# Designing a minibinder for ribosomal protein uL13

How do you grip a surface covered in arginines and lysines? That is the problem posed by this site on the large ribosomal subunit protein uL13. Its positive side chains are long, flexible and comfortable in water, and aromatic rings and exposed loop backbone lie among them. A binder has to repay each polar group for the water it displaces.

Our target is: MEVIDAKNTILGRMATEVAKKAMSGEEIAIINSEFAVISGKKEDIFKKYLERKQRGTPQHGPFFPSSPDQIVRRTIRGMLPYKTKKGKEAFRRIKTYVGIPEKYKNMECRKIGKQIDKLKCNFVFIHELSKFLNGKK

We start from this three-helix binder of 73 residues: DREEFSDLFYDLVDAADEELEALGMDMTQDQLLEFIDWAEGYHYQRRNEMTPEEMGEEILRLAKEAYLEFVSQ

In silico complex, binder last:
Amino acid sequence: MEVIDAKNTILGRMATEVAKKAMSGEEIAIINSEFAVISGKKEDIFKKYLERKQRGTPQHGPFFPSSPDQIVRRTIRGMLPYKTKKGKEAFRRIKTYVGIPEKYKNMECRKIGKQIDKLKCNFVFIHELSKFLNGKK
Amino acid sequence: DREEFSDLFYDLVDAADEELEALGMDMTQDQLLEFIDWAEGYHYQRRNEMTPEEMGEEILRLAKEAYLEFVSQ
């Protein structure tokens, strides 16, 4: 099990690397999912994710999971060849969490991908996106 | 808990995807992931209201409906 700290990490870059590791057979836990970031303009990011949330049918619509850990896990799922058996198995190796679960509190964790200190553009924390998706009003 | 539900749900949705493929109703990856985006949350909220067998039957029915909506666009 490799524990990856998503705090201040750009989601897309981390997700690509996590997808590769999971495809190779590694078991991965991602902690602090709410503090991952998406680079770009806030308006564009919010519009994109809101549109995806609203694509469900009216009978099933507002059930789309929008917690920070699910947003991160769903992003990684989109980078896997999910229609293949290997892609489906790789997804099962990826677990995401809000904060730090008790079972991982004493484990060493790593950073992967690109951090916000090297980012020259706007970004949004996943907790901000989650709050927007749960309470747009 | 959430992890145990997720394993069950993905087992059931994978079985439904396979059955739809066998029926010639094969969703693209983007279509399948769009279906999963809402279906996971929906069934999580109702996980104590149905057996795994009932959930699998419902997931298959809903996946067929989703496929038909996708191809009607």

Nothing here is measured: the structures and every effect on binding come from a model. Each round modifies the best design so far, which we call the reference, and is judged against it.

## Round 1: D14F and D17A

For this binder, D14F with D17A in helix 1 is predicted to hinder binding severely. In the reference, D14 hydrogen-bonds to target Y82 and forms a salt bridge with target R92, while D17 pairs with the target's K83 and K88. Without these carboxylates, no reliable complex emerges. Lost charge pairing is a plausible cause, though we cannot divide the blame.

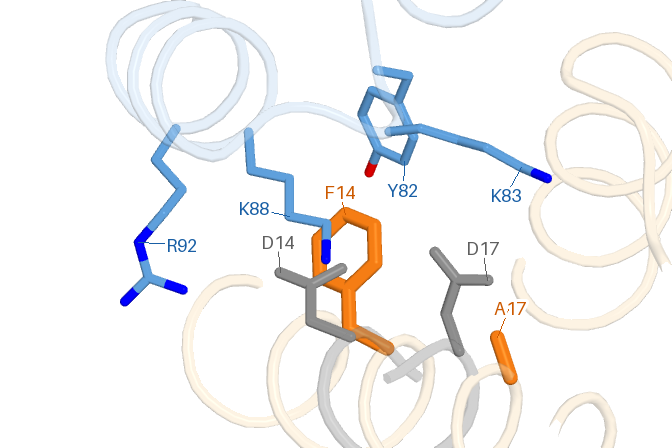
D14F and D17A, with old side chains in gray, new ones in orange, and target Y82, K83, K88 and R92 in blue. In every panel, a dashed line is a polar contact in that particular model; the text follows the consensus of the predictions, so the two can differ.

## Round 2: L33V and E40M

The variant with L33V and E40M, both in helix 2, is expected to bind far less avidly than the reference. L33 rests against the target's R77 and Y82, and E40 grazes its Q70 and R77. The variant cannot be placed with confidence. Valine's shorter reach, the missing negative charge, or both may be responsible.

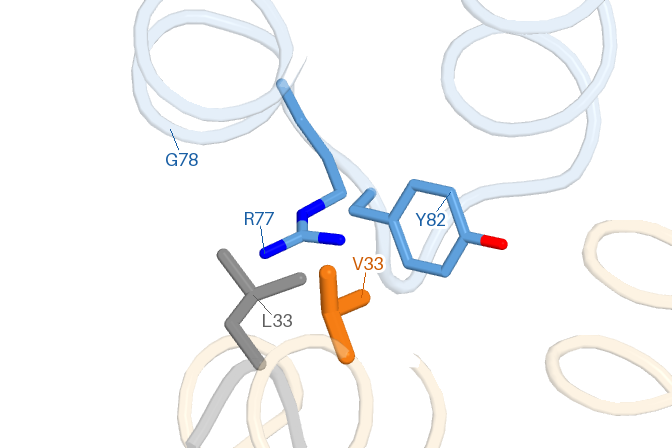
L33V, laid onto the earlier design's pose, beside target R77, G78 and Y82.

## Round 3: R2H and Q29F

Adding R2H in helix 1 and Q29F in helix 2 should, by prediction, make binding much weaker. R2 lies against target Q70, while Q29 hydrogen-bonds to the backbone of target L80, Y82 and K83. Phenylalanine cannot reproduce those bonds, which may be why the model finds no convincing arrangement, although R2H could also contribute.

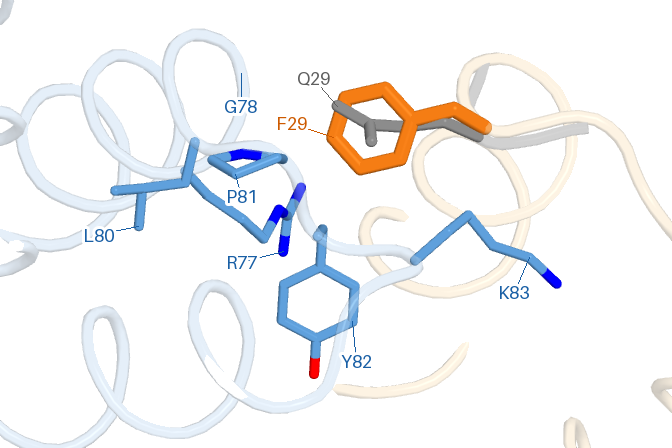
Q29F, superimposed on the earlier design's pose, with target L80, P81, Y82 and K83.

## Round 4: E3F

Bearing E3F in helix 1, the binder is predicted to bind with essentially unchanged strength. The glutamate's hydrogen bond to target Y97 and salt bridge to target K103 give way to a ring lying against the target's R73, K95, T96 and Y97. Binder D14 also gains a salt bridge to target K88. The gains seem to offset the losses, and the starting design remains our reference.

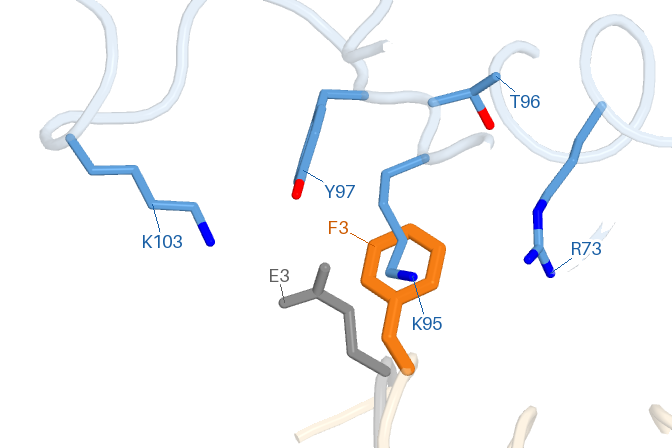
E3F among target R73, K95, T96, Y97 and K103.

## Round 5: E34N and Q45H

If E34N and Q45H are made in helix 2, the model expects better binding. Position 34 gives up its salt bridge to target R55 and only brushes target G56. Position 45, previously without a steady partner, now meets target F64. Ring-against-ring contact is an appealing explanation, but neither replacement is tested alone. Both enter the reference.

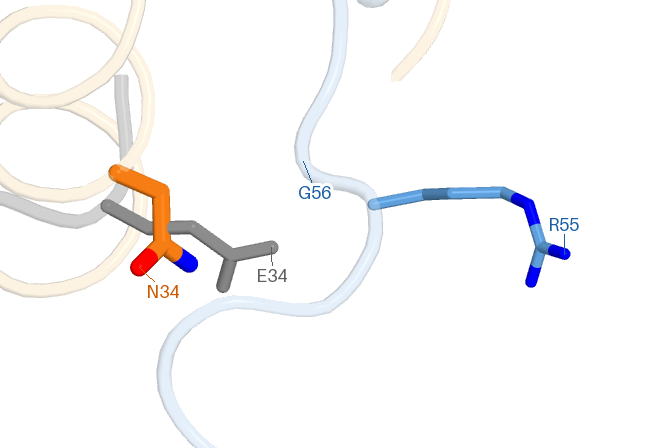
E34N near target R55 and G56.

## Round 6: L32G

For this binder, L32G in helix 2 is computed to hinder binding greatly. Leucine supplies a nonpolar surface for target Y82, and with glycine the binder has no dependable placement. Glycine removes that surface and tends to loosen helices, so both contact and fold may suffer.

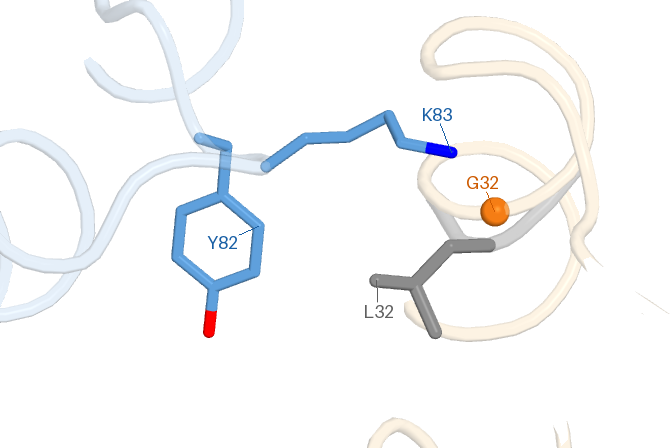
L32G beside target Y82 and K83.

## Round 7: F35V

The F35V variant is predicted to bind less avidly than the reference. In helix 2, F35 only skims target T57, and valine makes no lasting contact. So small a change at the interface hardly explains the result; perhaps the ring supports the binder's own fold.

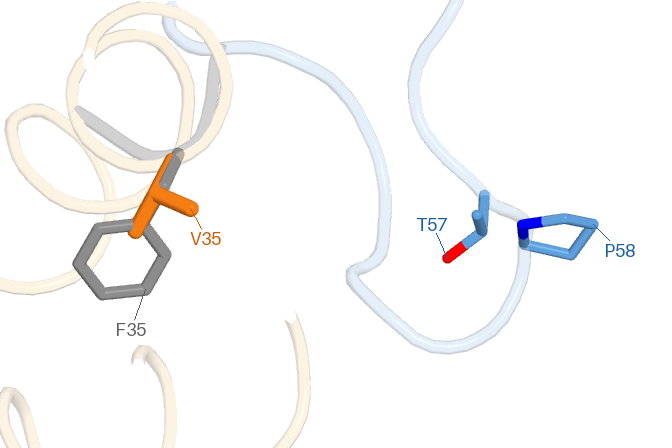
F35V near target T57 and P58.

## Round 8: D14F

Adding D14F alone is expected to make binding weaker. The ring touches the target's Y82 and K88, but the hydrogen bond to Y82 and the salt bridge to R92 disappear. Binder Y10 also loses a backbone hydrogen bond with target R92. Nonpolar contact apparently cannot replace this polar network. The penalty is milder than in round 1, hinting that D17 matters too, although the references differ.

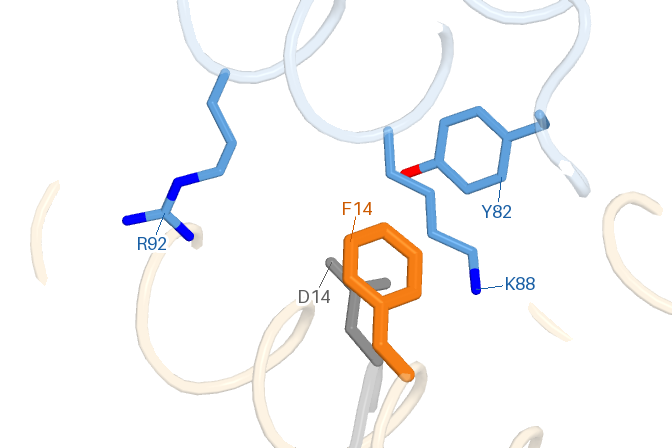
D14F with target Y82, K88 and R92.

## Round 9: L33H

Bearing L33H, the binder is modelled as binding more strongly. Histidine keeps leucine's contacts with the target's R77 and Y82 and adds a hydrogen bond to R77, while binder Y10 gains contact with target R92. Unlike leucine or the earlier valine, a neutral imidazole offers both a flat face and a hydrogen-bond acceptor, which plausibly suits a tyrosine beside an arginine. H33 joins the reference.

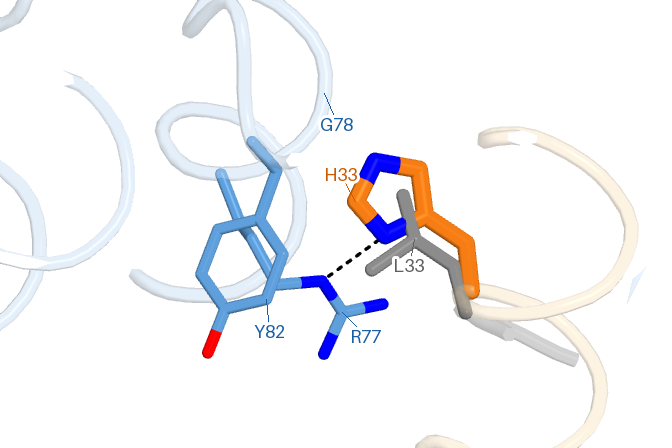
L33H beside target R77, G78 and Y82.

## Round 10: D14Y

If D14Y is made, predicted binding is far worse. Tyrosine retains contact with target K88 but loses aspartate's bonds to target Y82 and R92, and binder Y10 lets go of R92 as well. Both aromatic replacements now point the same way: this position seems to need a small, negatively charged group.

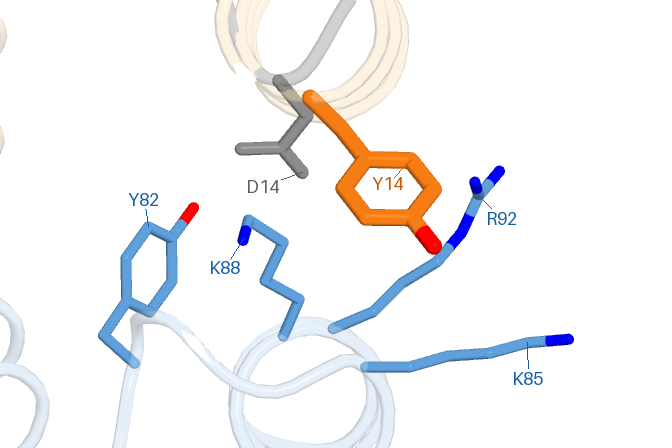
D14Y among target Y82, K85, K88 and R92.

## Round 11: Q29K

The Q29K variant is expected to bind much less avidly than the reference. Glutamine hydrogen-bonds to the backbone of target L80 and Y82. Lysine bonds to the backbone of target G78 and L80 instead, abandoning contact with Y82 and K83. An amide, which both donates and accepts, probably fits this loop better, and extra positive charge may be unwelcome here.

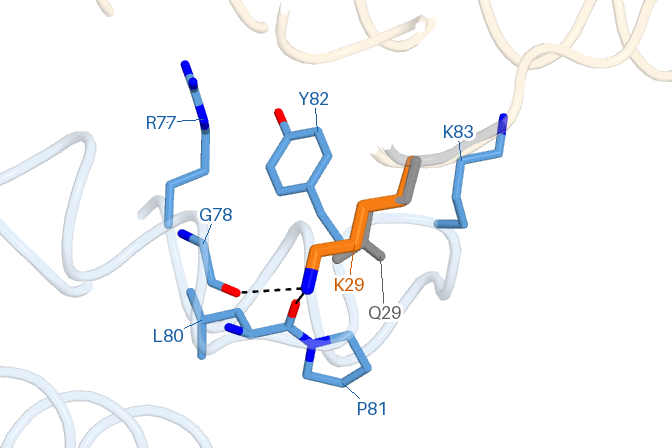
Q29K alongside target G78, L80, Y82 and K83.

## Round 12: D37F and Q73Y

Adding D37F in helix 2 and Q73Y at the C-terminus should make binding far weaker, according to the model. D37 forms salt bridges with target R74 and R77, whereas Q73 has no regular partner. No trustworthy pose remains. Suspicion falls on the lost aspartate, but the paired replacement cannot establish that.

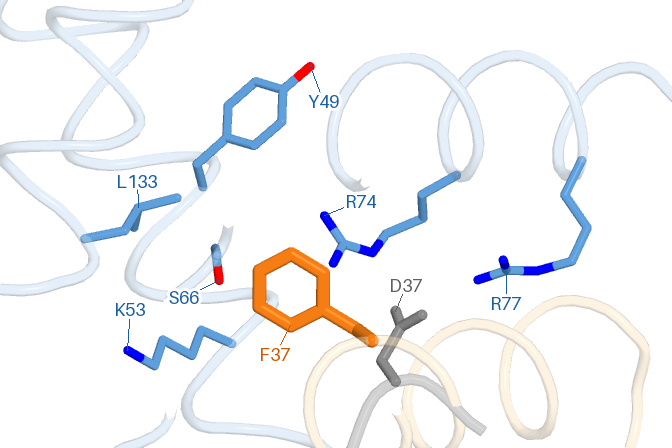
D37F with nearby target residues, including R74 and R77.

## Round 13: R2Q

Bearing R2Q, the binder is predicted to bind less strongly. Arginine only grazes target Q70, and glutamine is similarly marginal beside target D69 and Q70, so local contacts explain little. Farther away, binder E40 loses its salt bridge to target R74 and binder E69 leaves target P58, possibly reflecting a shift in seating.

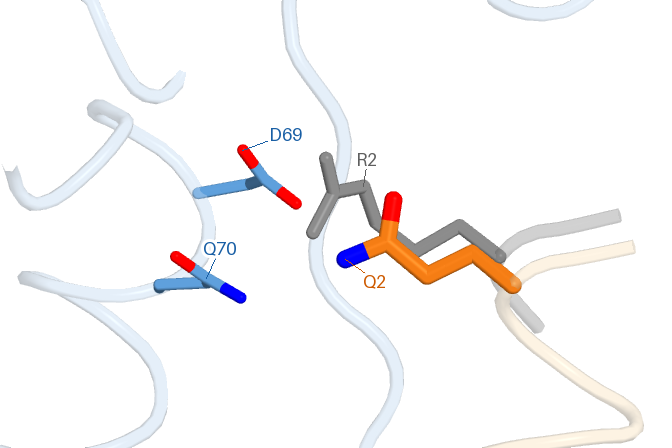
R2Q near target D69 and Q70.

## Round 14: H45I

If H45I is made, the binder is expected to bind about equally well. Isoleucine sits against target F64 as histidine does. Binder Y42 also reaches that ring, while binder W38 loses target F63. An aromatic side chain therefore seems optional at position 45. The reference keeps histidine.

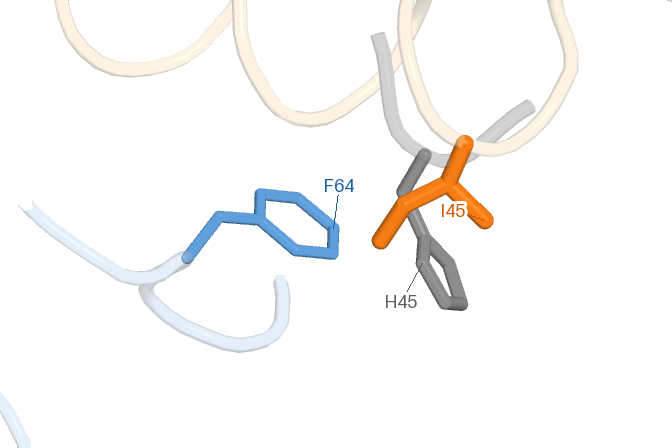
H45I beside target F64.

## Round 15: W38T

For this binder, W38T in helix 2 is predicted to hinder binding. Tryptophan spans target H60 and F63, whereas threonine reaches only H60. Binder D37 and E40 also lose their salt bridges to target R74, suggesting that the large ring helps position the helix for its neighbours.

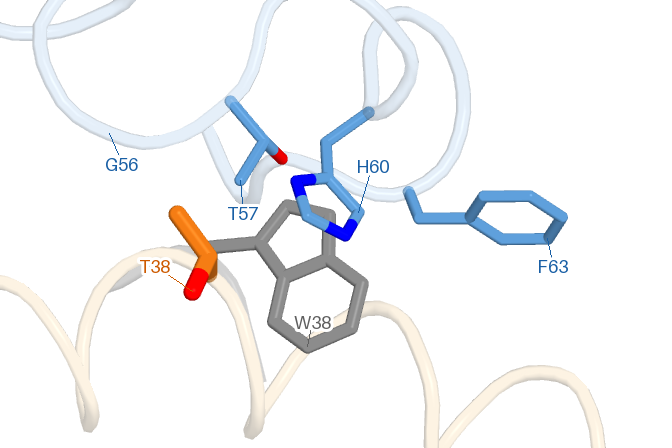
W38T with target G56, T57, H60 and F63.

## Round 16: I36Q

The I36Q variant is computed to bind more avidly than the reference. Isoleucine, in helix 2, leans on target R77 and Y82; glutamine instead hydrogen-bonds to R77. Binder E3 gains packing against target Y97, and binder D14 takes over from Y10 against target Y82. As in round 9, offering this arginine an acceptor appears to pay. Q36 is carried forward.

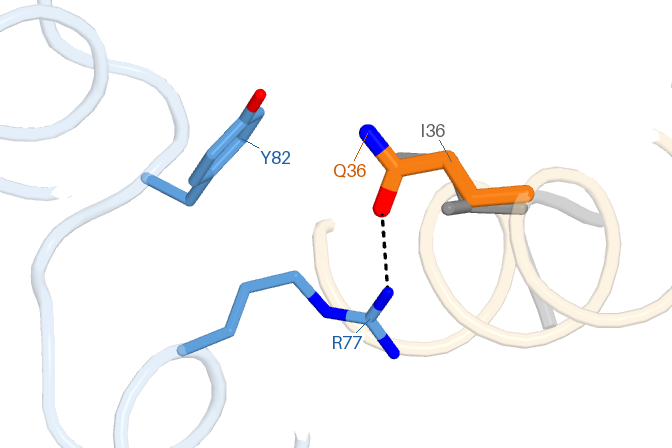
I36Q beside target R77 and Y82.

## Round 17: R2T and D7Y

Adding R2T and D7Y to helix 1 is predicted to make binding much weaker. Position 7 trades its salt bridge with target K95 for simple packing, and position 2 moves from the fringe of target S67 and Q70 onto F64. Binder H45 loses that ring, and binder W38 slips from target H60 to Q59. Either replacement could drive this rearrangement, and neither is kept.

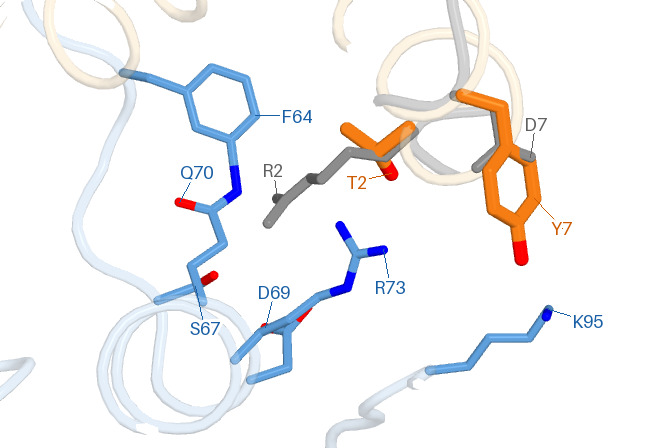
R2T and D7Y with target F64, S67, Q70 and K95.

## The resulting design

The best design is the reference from round 16, carrying L33H, E34N, I36Q and Q45H. It is predicted to bind far better than the start, with a confidently modelled interface.

Its sequence is: DREEFSDLFYDLVDAADEELEALGMDMTQDQLHNFQDWAEGYHYHRRNEMTPEEMGEEILRLAKEAYLEFVSQ

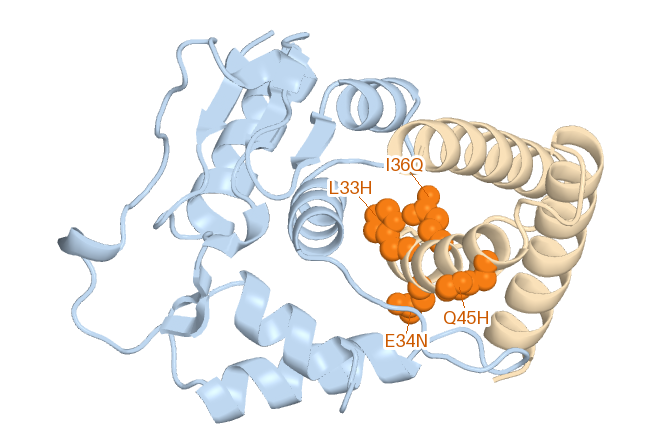
The final complex, with the target in pale blue, the binder in pale orange, and side chains that differ from the start as orange spheres.

## What this target wants

So how do we grip this surface? The predictions favor carboxylates facing its positive charges: binder D7 at target K95, D11 and D14 at target R92, D17 and D26 around target K83, and D37 and E40 at target R74. The evidence is clearest for D14; the others are either untested or changed only in pairs. Some salt bridges appear dispensable, such as those of binder E3 and E34.

Around target R77, the predictions favor hydrogen-bond acceptors over purely nonpolar side chains, with histidine at binder position 33 and glutamine at 36 joining Y10 and D37. They also favor glutamine at 29 for the target's loop backbone, leucine at 32 against target Y82, and large rings at 35 and 38. At 45, either histidine or isoleucine serves against target F64.

They argue against aromatics at binder position 14, lysine at 29, glutamine at 2, and shrinking 32, 35 or 38. Even a side chain that scarcely meets the target, such as the binder's R2 or F35, can matter to predicted binding.